User: The target is the hydrogenase maturation factor HypA from Candidatus Verstraetearchaeota, possibly just one domain of it: MHELSLAASVMDFLEGLSREQGFKKIEAVYIEIGGMTHIDPAQFRFSLKLVSQGTLAEGCKIYIKRKDPVLRCSSCGKEIKINLKDLGSMPLSFKCQYCGGELRVEKGRELLLKRVRGTRK

The starting binder is an antibody Fv: VH: EVKLVESGGGLVQPGGSLRLSCATSGFVFFVYDFAWVRQPPGKALEWLAFINSVDNGFTTDYSASVKGRFTISRDNSQSILYLQMNTLRAEDSATYYCARISYVSDGLAYWGQGTLVTVSA VL: QVLMTQTPLSLPVSLGDQASISCRSSQSLLSSSGTNQLEWYLQKPGQSPKLLIYKASNRDSGVPDRFSGSGSGTDFTLKISRVEAEDLGVYYCFQDLQRPYTFGGGTKLEIK

Co-folded model of the target and the binder:
């Protein structure tokens, strides 16, 4: 469900951008997804294809880049960078490997539309 | 192009009923929230009702002035928004607008041209 | 219900003037996430309303930069740095923090 409303938000932004930049058609969108967003890139891609039907963005290429999350220990303050390759093998309870404290997400909870390519009117 | 077109306005006697339609195109209807807003001639805008998207189960809410008399609904297969108006009063005379709510702004970013309702004996 | 009070009700100007319109709410419009749920709309004669400013200070796409919004909590201002003929009409503030959502009474921007 989150992916559908996120895709609709991207479409709202693309509609606004089209008014500002004079796009006739959107050919490609470039999206960065943070690793802690709980967004499935495949599901998001499907959702964006769905909500773009009948719009200026129908049939556009969708490029997705994943961004490694950054955590911070609330006890000792150490910064923990998590490689996305390792995320699926980590325990569900994230404890600081240095002091055993609770980890909090500092970066990686965002979805960003980084670039748009289109045909002008 | 995002487009909303109201219809169904006209002259009606007090106590009567009328159903307004808002035909939409250029976007995927079921993923968006919508509102009805009215404006009596020469007077301020008044928010009347909204209906949520699929993400919130198409739930509705109303202003006190119309609750119990008006019903907002949507036909997701035809991409049409409705306002059923029962027990009409002279003070319901107004131009009625439909609007699509933006995920970017939370505001009423796209409006129809309006349809005039006149309640007169 | 949140009461929205606009001043002035009518604002006569000459083209090229700066204009300033006030909106005051009976309750704070600052959400728990830190955004002011306050919008400004312009309704030109014979037309539907158009969104200008959202979340107190953000211009909607395509809105000229001579429009600016400011304020927080209960006190908000829309400024037009140099009024043009296309800016004439009625300006409404609108809150969407607490249901029922409410418009201000409007401010008519008109030629002296």
């Amino acid at each position: 469900m989150h992916e559908l409303s996120l895709a609709a938000s991207v479409m709202d932004f693309l509609e606004g951008l089209s008014r500002e930049q004079g796009f006739k058609k959107i050919e490609a969108v470039y999206i960065e997804i943070g690793g802690m967003t709980h967004i499935d890139p495949a599901q998001f891609r499907f959702s964006l294809k769905l909500v773009s039907q009948g719009t200026l963005a129908e049939g556009c290429k969708i490029y997705i880049k994943r961004k490694d999350p950054v955590l911070r220990c609330s006890s000792c303050g150490k910064e923990i960078k998590i490689n996305l390759k390792d995320l699926g093998s980590m325990p569900l309870s994230f404890k600081c490997q240095y002091c055993g404290g609770e980890l909090r997400v500092e970066k990686g909870r965002e979805l960003l539309l980084k670039r748009v390519r289109g045909t002008r009117k | 192009e995002v487009k909303l077109v109201e219809s169904g306005g006209g002259l009606v006697q007090p106590g009567g009923s009328l159903r307004l339609s808002c035909a939409t195109s250029g976007f995927v209807f079921f993923v968006y929230d919508f509102a009805w807003v009215r404006q009596p001639p020469g007077k301020a805008l008044e928010w009347l009702a909204f209906i949520n998207s699929v993400d919130n189960g198409f739930t509705t809410d109303y202003s006190a002035s119309v609750k119990g008399r008006f019903t907002i609904s949507r036909d997701n297969s035809q991409s049409i928004l409705y306002l059923q108006m029962n027990t009409l009063r002279a003070e319901d005379s107004a131009t009625y607008y439909c609007a699509r709510i933006s995920y970017v702004s939370d505001g009423l970013a796209y409006w129809g041209q309006g349809t005039l309702v006149t309640v007169s004996a | 219900q949140v009461l929205m009070t606009q001043t002035p009700l009518s604002l006569p100007v000459s083209l090229g003037d700066q204009a300033s319109i006030s909106c005051r709410s009976s309750q704070s419009l600052l959400s728990s996430s830190g955004t002011n749920q306050l919008e400004w709309y312009l309704q030109k004669p014979g037309q539907s309303p158009k969104l200008l400013i959202y979340k107190a200070s953000n211009r909607d796409s395509g809105v000229p930069d001579r429009f600016s919004g400011s304020g927080s909590g209960t006190d908000f201002t829309l400024k037009i740095s140099r009024v043009e003929a296309e800016d004439l009409g009625v300006y409404y503030c609108f809150q969407d923090l607490q249901r029922p959502y409410t418009f201000g009474g409007g401010t008519k921007l008109e030629i002296k």

Where does it sit?

Model: On a mostly helical surface running from Met1 to Glu20, together with Leu50, Val51 and the loop after them. Target residues have no prefix, while H: and L: mark the binder's heavy and light chains, each numbered sequentially. Every structure and outcome here is a prediction, with no measurement behind it.

At the start, the heavy chain covers Leu4 through Phe13 and reaches Val51. H:Arg100 forms salt bridges with Asp12 and Glu15, and L:Asp60 pairs with Arg19. Each variant is compared with the baseline, the best design up to that point.

User: What happens with H:aspartate 55 to glutamate in CDR-H2, plus L:serine 31 to aspartate in CDR-L1?

Model: This variant is a better predicted binder and becomes the baseline. H:Asp55 hydrogen-bonds to the side chain and backbone of Ser5. Glutamate gives up the backbone bond but packs against Met1 and Ser5, so its extra reach may help. L:31 makes no steady contact in either form, though the pairing prevents crediting one substitution alone.

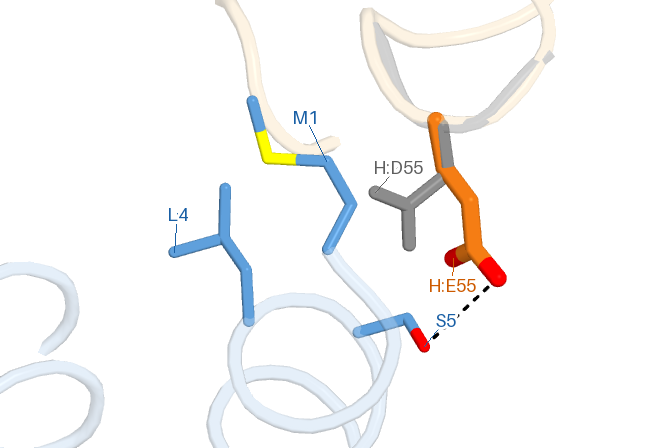
H:aspartate 55 to glutamate near Met1, Leu4 and Ser5, with the old side chain gray, the new one orange and target residues blue. Each close-up shows one of several predicted models, with close polar atoms joined by dashes; the text counts only contacts that most of the models share.

User: And H:tyrosine 32 to leucine in CDR-H1, with L:serine 61 to threonine in CDR-L2?

Model: The pair is predicted to weaken binding greatly. In the baseline, H:Tyr32 rests on Ala8 and hydrogen-bonds to Asp12, while L:Ser61 lies against Gly16 and Glu20. The variant has no reliable pose to inspect. Leucine cannot supply that hydrogen bond, and threonine's branch might crowd the helix.

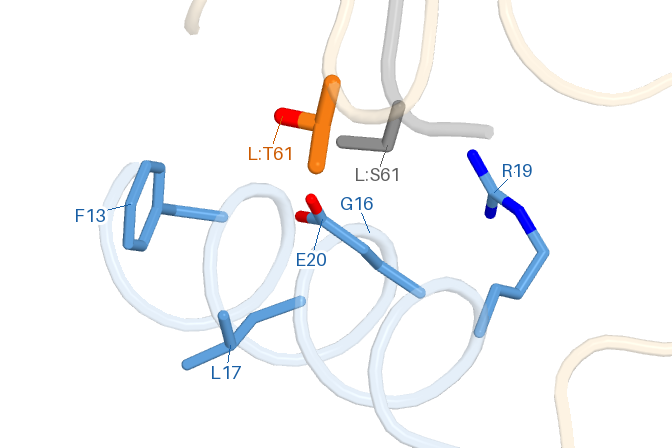
L:serine 61 to threonine, with Phe13, Gly16, Arg19 and Glu20 nearby.

User: What about H:valine 31 to leucine and H:tyrosine 32 to tryptophan, neighbors in CDR-H1?

Model: That gives a much poorer predicted binder, with no dependable placement on the target. H:Val31 normally fits against the hydrophobic Leu4 and Val51. Enlarging both neighbors may overfill the space, and tryptophan lacks the hydroxyl that tyrosine offers Asp12.

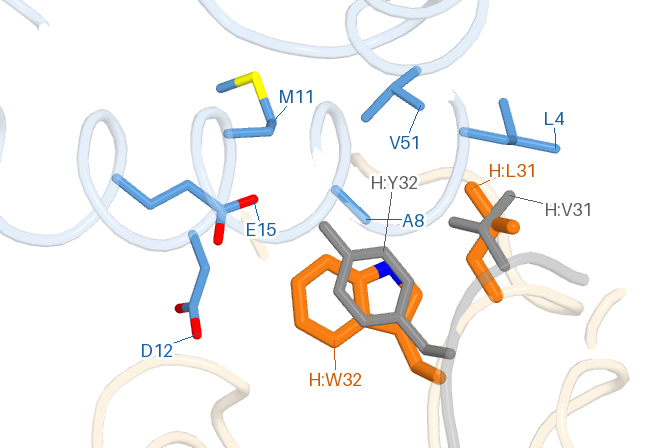
H:valine 31 to leucine and H:tyrosine 32 to tryptophan, near Leu4, Ala8, Asp12 and Val51.

User: How does H:tyrosine 103 to tryptophan in CDR-H3 fare alongside L:aspartate 60 to tryptophan in CDR-L2?

Model: Predicted binding is far weaker. H:Trp103 keeps tyrosine's packing on Ser5, Ala8 and Ser9 and its backbone hydrogen bond to Asp12, but stops packing on Asp12. L:Trp60 only grazes Arg19, where aspartate makes a salt bridge. Losing that charge pair is a plausible cost, and new hydrogen bonds from H:Ser102 and L:Ser61 evidently do not compensate.

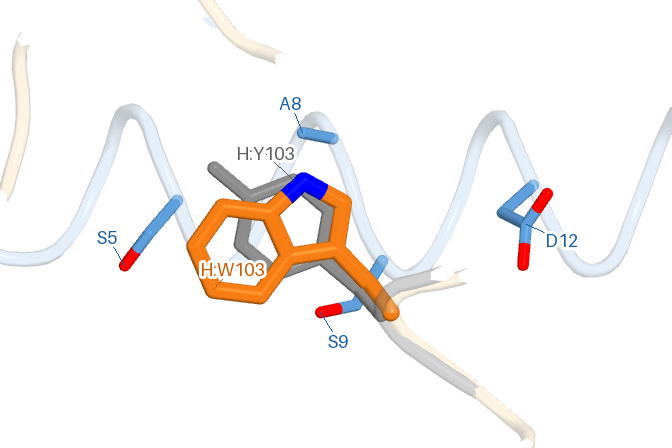
H:tyrosine 103 to tryptophan beside Ser5, Ala8, Ser9 and Asp12.

User: Suppose we take H:phenylalanine 30 to isoleucine in CDR-H1 and H:valine 54 to leucine in CDR-H2.

Model: The variant is a poorer predicted binder. Both original residues brush Leu4, and H:Phe30 also brushes Leu50. Neither replacement holds a steady contact, and H:Tyr32 slips off Ala8. These peripheral side chains may help seat the loops, so staying hydrophobic seems insufficient.

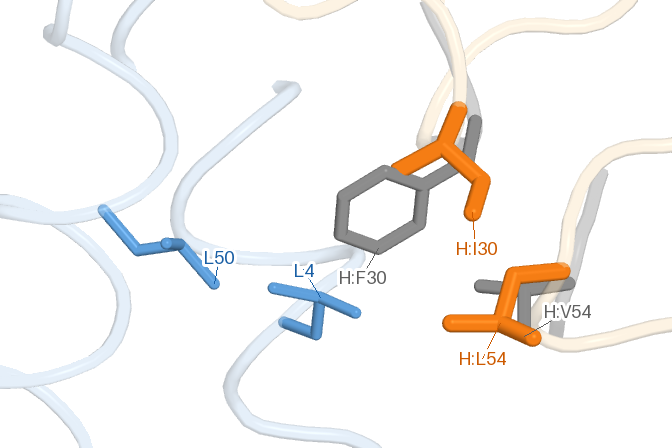
H:phenylalanine 30 to isoleucine and H:valine 54 to leucine, with Leu4 and Leu50.

User: What comes of H:glutamate 55 to threonine with H:tyrosine 103 to histidine?

Model: Predicted binding is about unchanged, and the baseline stays. The short threonine loses the Met1 packing and the Ser5 hydrogen bond. Histidine leaves Ser5 but keeps the other contacts of tyrosine and adds a side-chain hydrogen bond to Asp12. Gains and losses may cancel, including smaller shifts elsewhere in the interface.

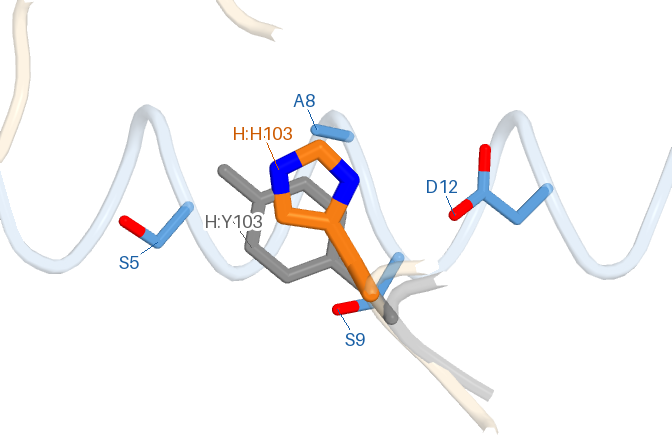
H:tyrosine 103 to histidine against Ser5, Ala8, Ser9 and Asp12.

User: And H:tyrosine 32 to isoleucine with L:serine 61 to alanine?

Model: These are predicted to weaken binding sharply. Alanine preserves the packing on Gly16 and Glu20, whereas isoleucine loses both Ala8 and Asp12. H:Arg100 and H:Tyr110 also let go of Glu15. That makes H:32 the likelier cause, perhaps because its polar link to Asp12 steadies neighboring contacts.

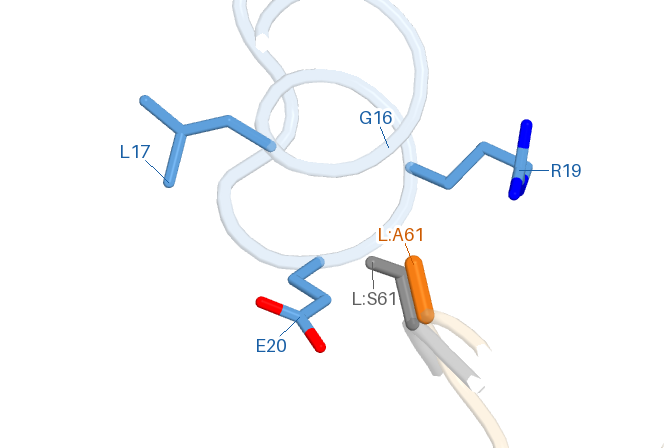
L:serine 61 to alanine near Gly16, Leu17, Arg19 and Glu20.

User: Within CDR-H3, what do H:aspartate 106 to serine and H:alanine 109 to valine do?

Model: They are predicted to strengthen binding, and both enter the baseline. Neither original residue has a steady target contact, nor does the new serine, and valine only just reaches Arg19. The contacts explain little here. Removing a negative charge near an acidic helix, or adjusting the loop's shape, could contribute.

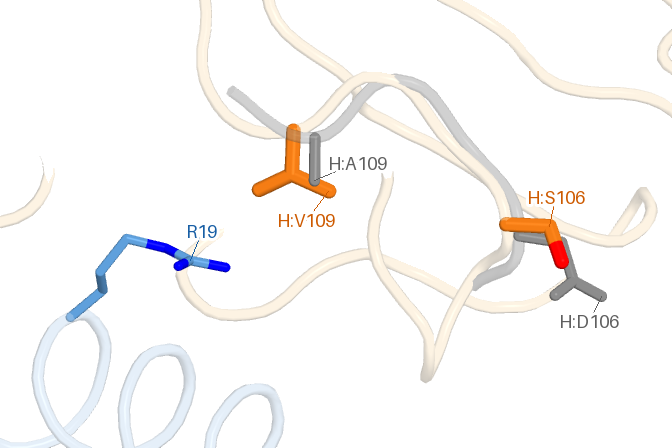
H:aspartate 106 to serine and H:alanine 109 to valine, with Arg19.

User: What if we apply H:glutamate 55 to aspartate and H:valine 109 to alanine, restoring both starting residues?

Model: The result is a poorer predicted binder. The hydrogen bond from H:55 to Ser5 gives way to faint contact with Met1 and Ser5, and H:109 no longer reaches Arg19. H:Tyr32 also loses its packing on Ala8, and H:Tyr110 on Glu15. At least one of the longer side chains seems useful.

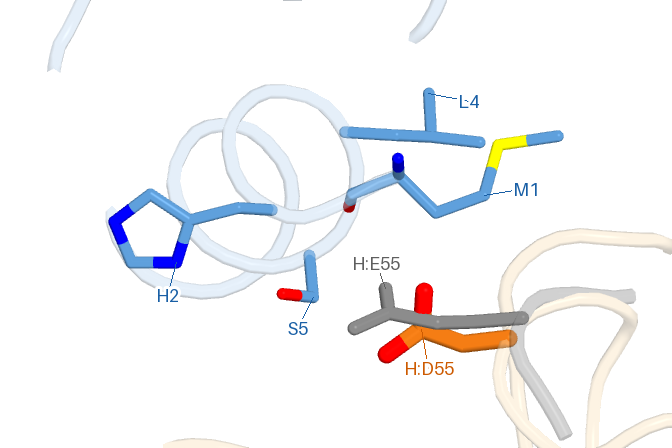
H:glutamate 55 to aspartate beside Met1, His2, Leu4 and Ser5.

User: How about H:tyrosine 32 to serine, with H:tyrosine 110 to leucine in CDR-H3?

Model: This is a far poorer predicted binder, and its pose is uncertain. H:Tyr110 ordinarily packs on Glu15 and hydrogen-bonds to Arg19, a bond leucine's side chain cannot make. Serine at H:32 retains a hydroxyl but is probably too short to reach Asp12.

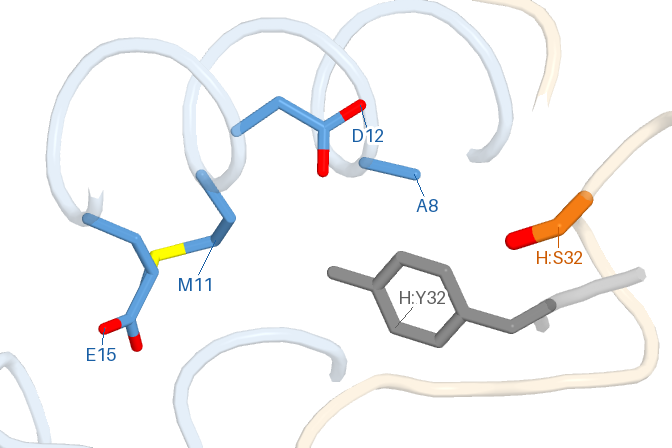
H:tyrosine 32 to serine, with Ala8, Met11, Asp12 and Glu15.

User: What about H:valine 31 to arginine, plus H:valine 104 to arginine in CDR-H3?

Model: Together they are predicted to weaken binding severely. No trustworthy pose emerges. The valines pack on Leu4 and Val51, and on Asp12 and Phe13, respectively. Long, charged side chains probably suit those largely hydrophobic spots badly, even with Asp12 close by.

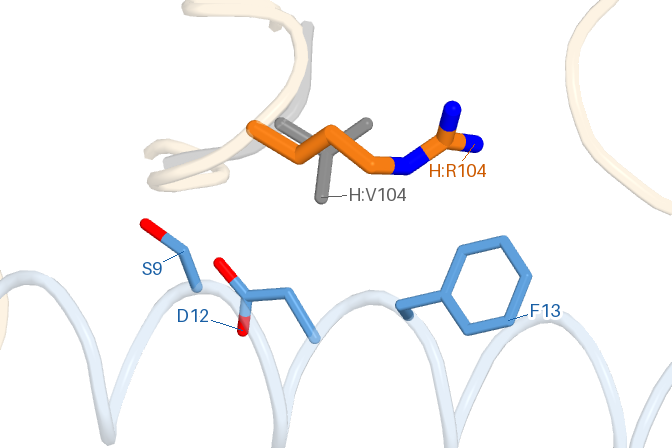
H:valine 104 to arginine, laid onto the earlier design's pose near Ser9, Asp12 and Phe13.

User: And H:valine 31 to glutamine with L:serine 61 to tryptophan?

Model: Predicted binding is much weaker, again without a convincing pose. Glutamine brings a polar amide to the Leu4 and Val51 patch. Tryptophan puts a large ring where serine approaches Gly16 closely, likely with little room to spare. Either could be responsible.

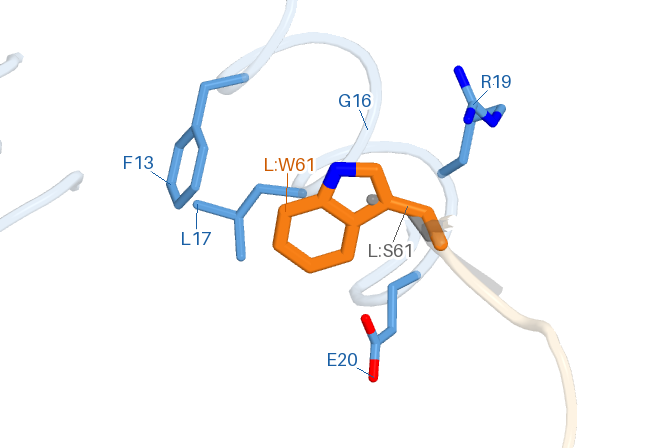
L:serine 61 to tryptophan near Phe13, Gly16, Arg19 and Glu20.

User: What does H:glutamate 55 to aspartate do when paired with L:aspartate 60 to phenylalanine?

Model: It makes a much poorer predicted binder. Here H:Asp55 keeps the Ser5 hydrogen bond and also engages Met1. L:Phe60 packs on Arg19 but cannot form the salt bridge, and although L:Ser61 gains a hydrogen bond to Arg19, H:Tyr32 loses its bond to Asp12. As with tryptophan at L:60, a ring appears to be a poor exchange for the charge.

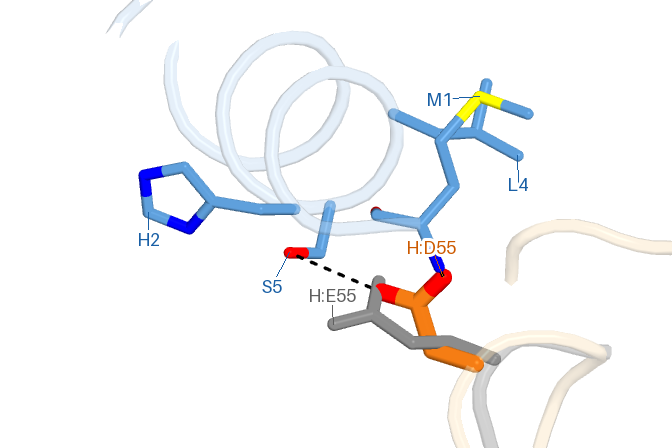
H:glutamate 55 to aspartate, shown with Met1, His2, Leu4 and Ser5.

User: How does H:valine 54 to isoleucine fare with L:glutamine 37 to arginine in CDR-L1?

Model: The pair is predicted to leave binding much the same, so neither substitution is kept. Isoleucine brushes Leu4 just as valine does, and L:37 has no steady target contact either way. Unlike the earlier leucine, isoleucine retains valine's branching near the backbone, which may preserve the fit.

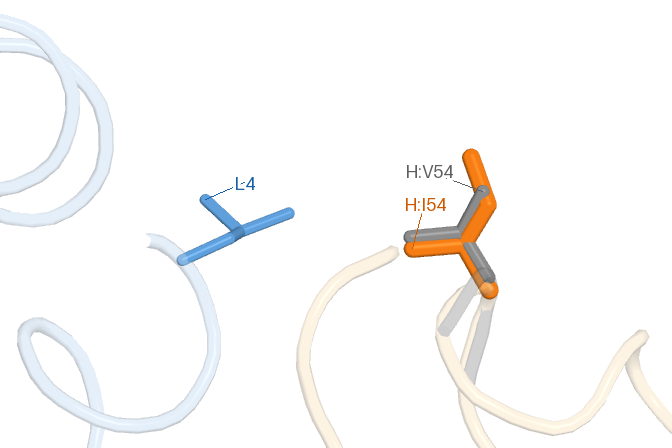
H:valine 54 to isoleucine next to Leu4.

User: What happens with H:tyrosine 32 to arginine and H:valine 104 to isoleucine?

Model: This variant is a better predicted binder and takes over as the baseline. Arginine keeps the packing on Ala8, adds a hydrogen bond to its backbone, and turns the Asp12 hydrogen bond into a salt bridge. Isoleucine packs on Asp12 and Phe13 as valine does, and H:Tyr110 gains packing on Arg19.

Arginine plausibly supplies the combination of reach and hydrogen-bond donation that leucine, isoleucine, serine and tryptophan miss, although its effect is not isolated.

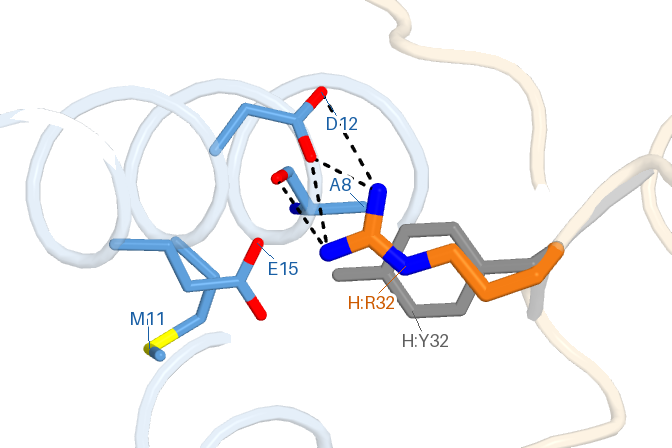
H:tyrosine 32 to arginine beside Ala8, Met11, Asp12 and Glu15.

User: In CDR-H1, what about H:glycine 26 to glutamate and H:phenylalanine 30 to leucine?

Model: They are predicted to weaken binding. H:26 skims Gly54 and Thr55 in either form. H:Phe30 packs on Leu50 in this baseline, and leucine loses that contact. Together with the isoleucine variant, this suggests the ring's reach matters, though replacing glycine could also strain the loop.

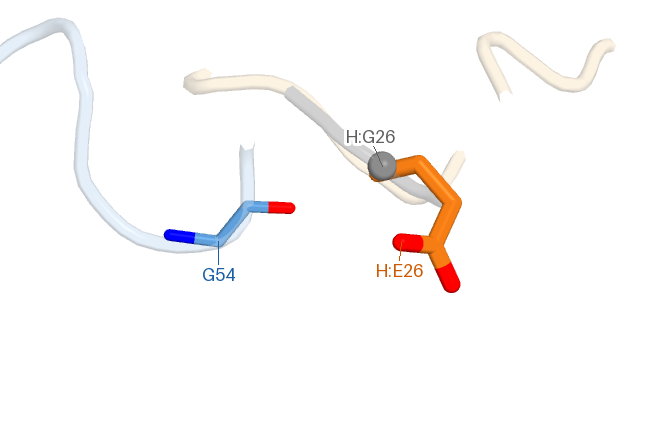
H:glycine 26 to glutamate near Gly54.

User: And H:serine 102 to histidine with H:tyrosine 103 to tryptophan, both in CDR-H3?

Model: That variant is a far poorer predicted binder. Histidine packs on Asp12, which serine only grazes, and H:Ile104 picks up Ser9. Tryptophan keeps Ser5, Ser9 and the backbone bond to Asp12 but loses Ala8. These modest changes do not fully explain the drop, though crowding is possible, and both variants containing H:Trp103 fare badly.

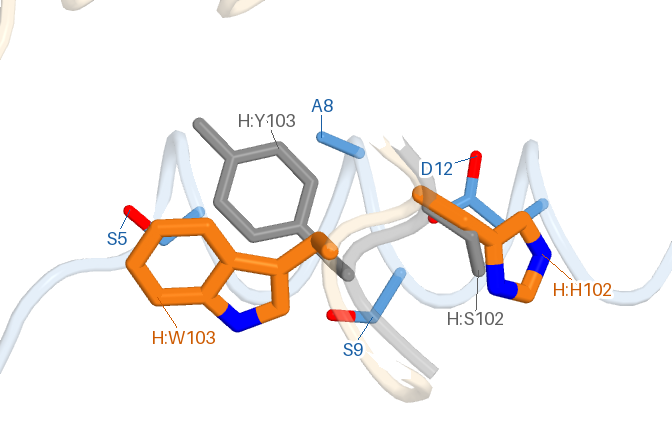
H:serine 102 to histidine and H:tyrosine 103 to tryptophan, with Ser5, Ala8, Ser9 and Asp12.

User: Which design comes out best overall?

Model: The one carrying H:Arg32, H:Glu55, H:Ile104, H:Ser106, H:Val109 and L:Asp31. It is a much better predicted binder than the start, and its interface is modelled with confidence.

Its sequence is: VH: EVKLVESGGGLVQPGGSLRLSCATSGFVFFVRDFAWVRQPPGKALEWLAFINSVENGFTTDYSASVKGRFTISRDNSQSILYLQMNTLRAEDSATYYCARISYISSGLVYWGQGTLVTVSA VL: QVLMTQTPLSLPVSLGDQASISCRSSQSLLDSSGTNQLEWYLQKPGQSPKLLIYKASNRDSGVPDRFSGSGSGTDFTLKISRVEAEDLGVYYCFQDLQRPYTFGGGTKLEIK

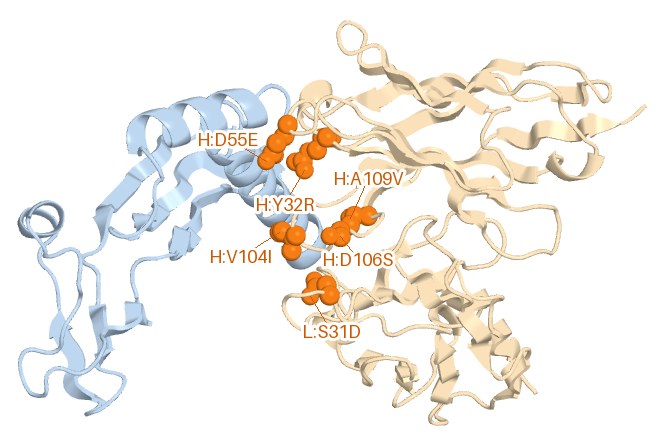
The whole final complex, with the target pale blue, the binder pale orange and side chains that differ from the start as orange spheres.

User: So what does this target want from a binder?

Model: The predictions favor charge matching along the helix, with closely fitted packing beside it. Asp12 is central, pairing with H:Arg32 and H:Arg100 and hydrogen-bonding to the backbone of H:103. Glu15 and Arg19 are held by H:Arg100, H:Tyr110 and an acidic L:60, while H:Glu55 reaches Ser5.

For packing, they favor valine at H:31 against Leu4 and Val51, phenylalanine at H:30 against Leu50, and valine or isoleucine at H:104 against Phe13. Tyrosine suits H:103, with histidine apparently tolerated, and a small residue suits L:61 over Gly16.

Since every substitution comes paired with another, individual preferences remain inferences. On that footing, the predictions argue against short or nonpolar side chains at H:32, tryptophan at H:32 or H:103, larger or polar residues at H:31, arginine at H:104, bulk at L:61, and trading the charge at L:60 for an aromatic ring.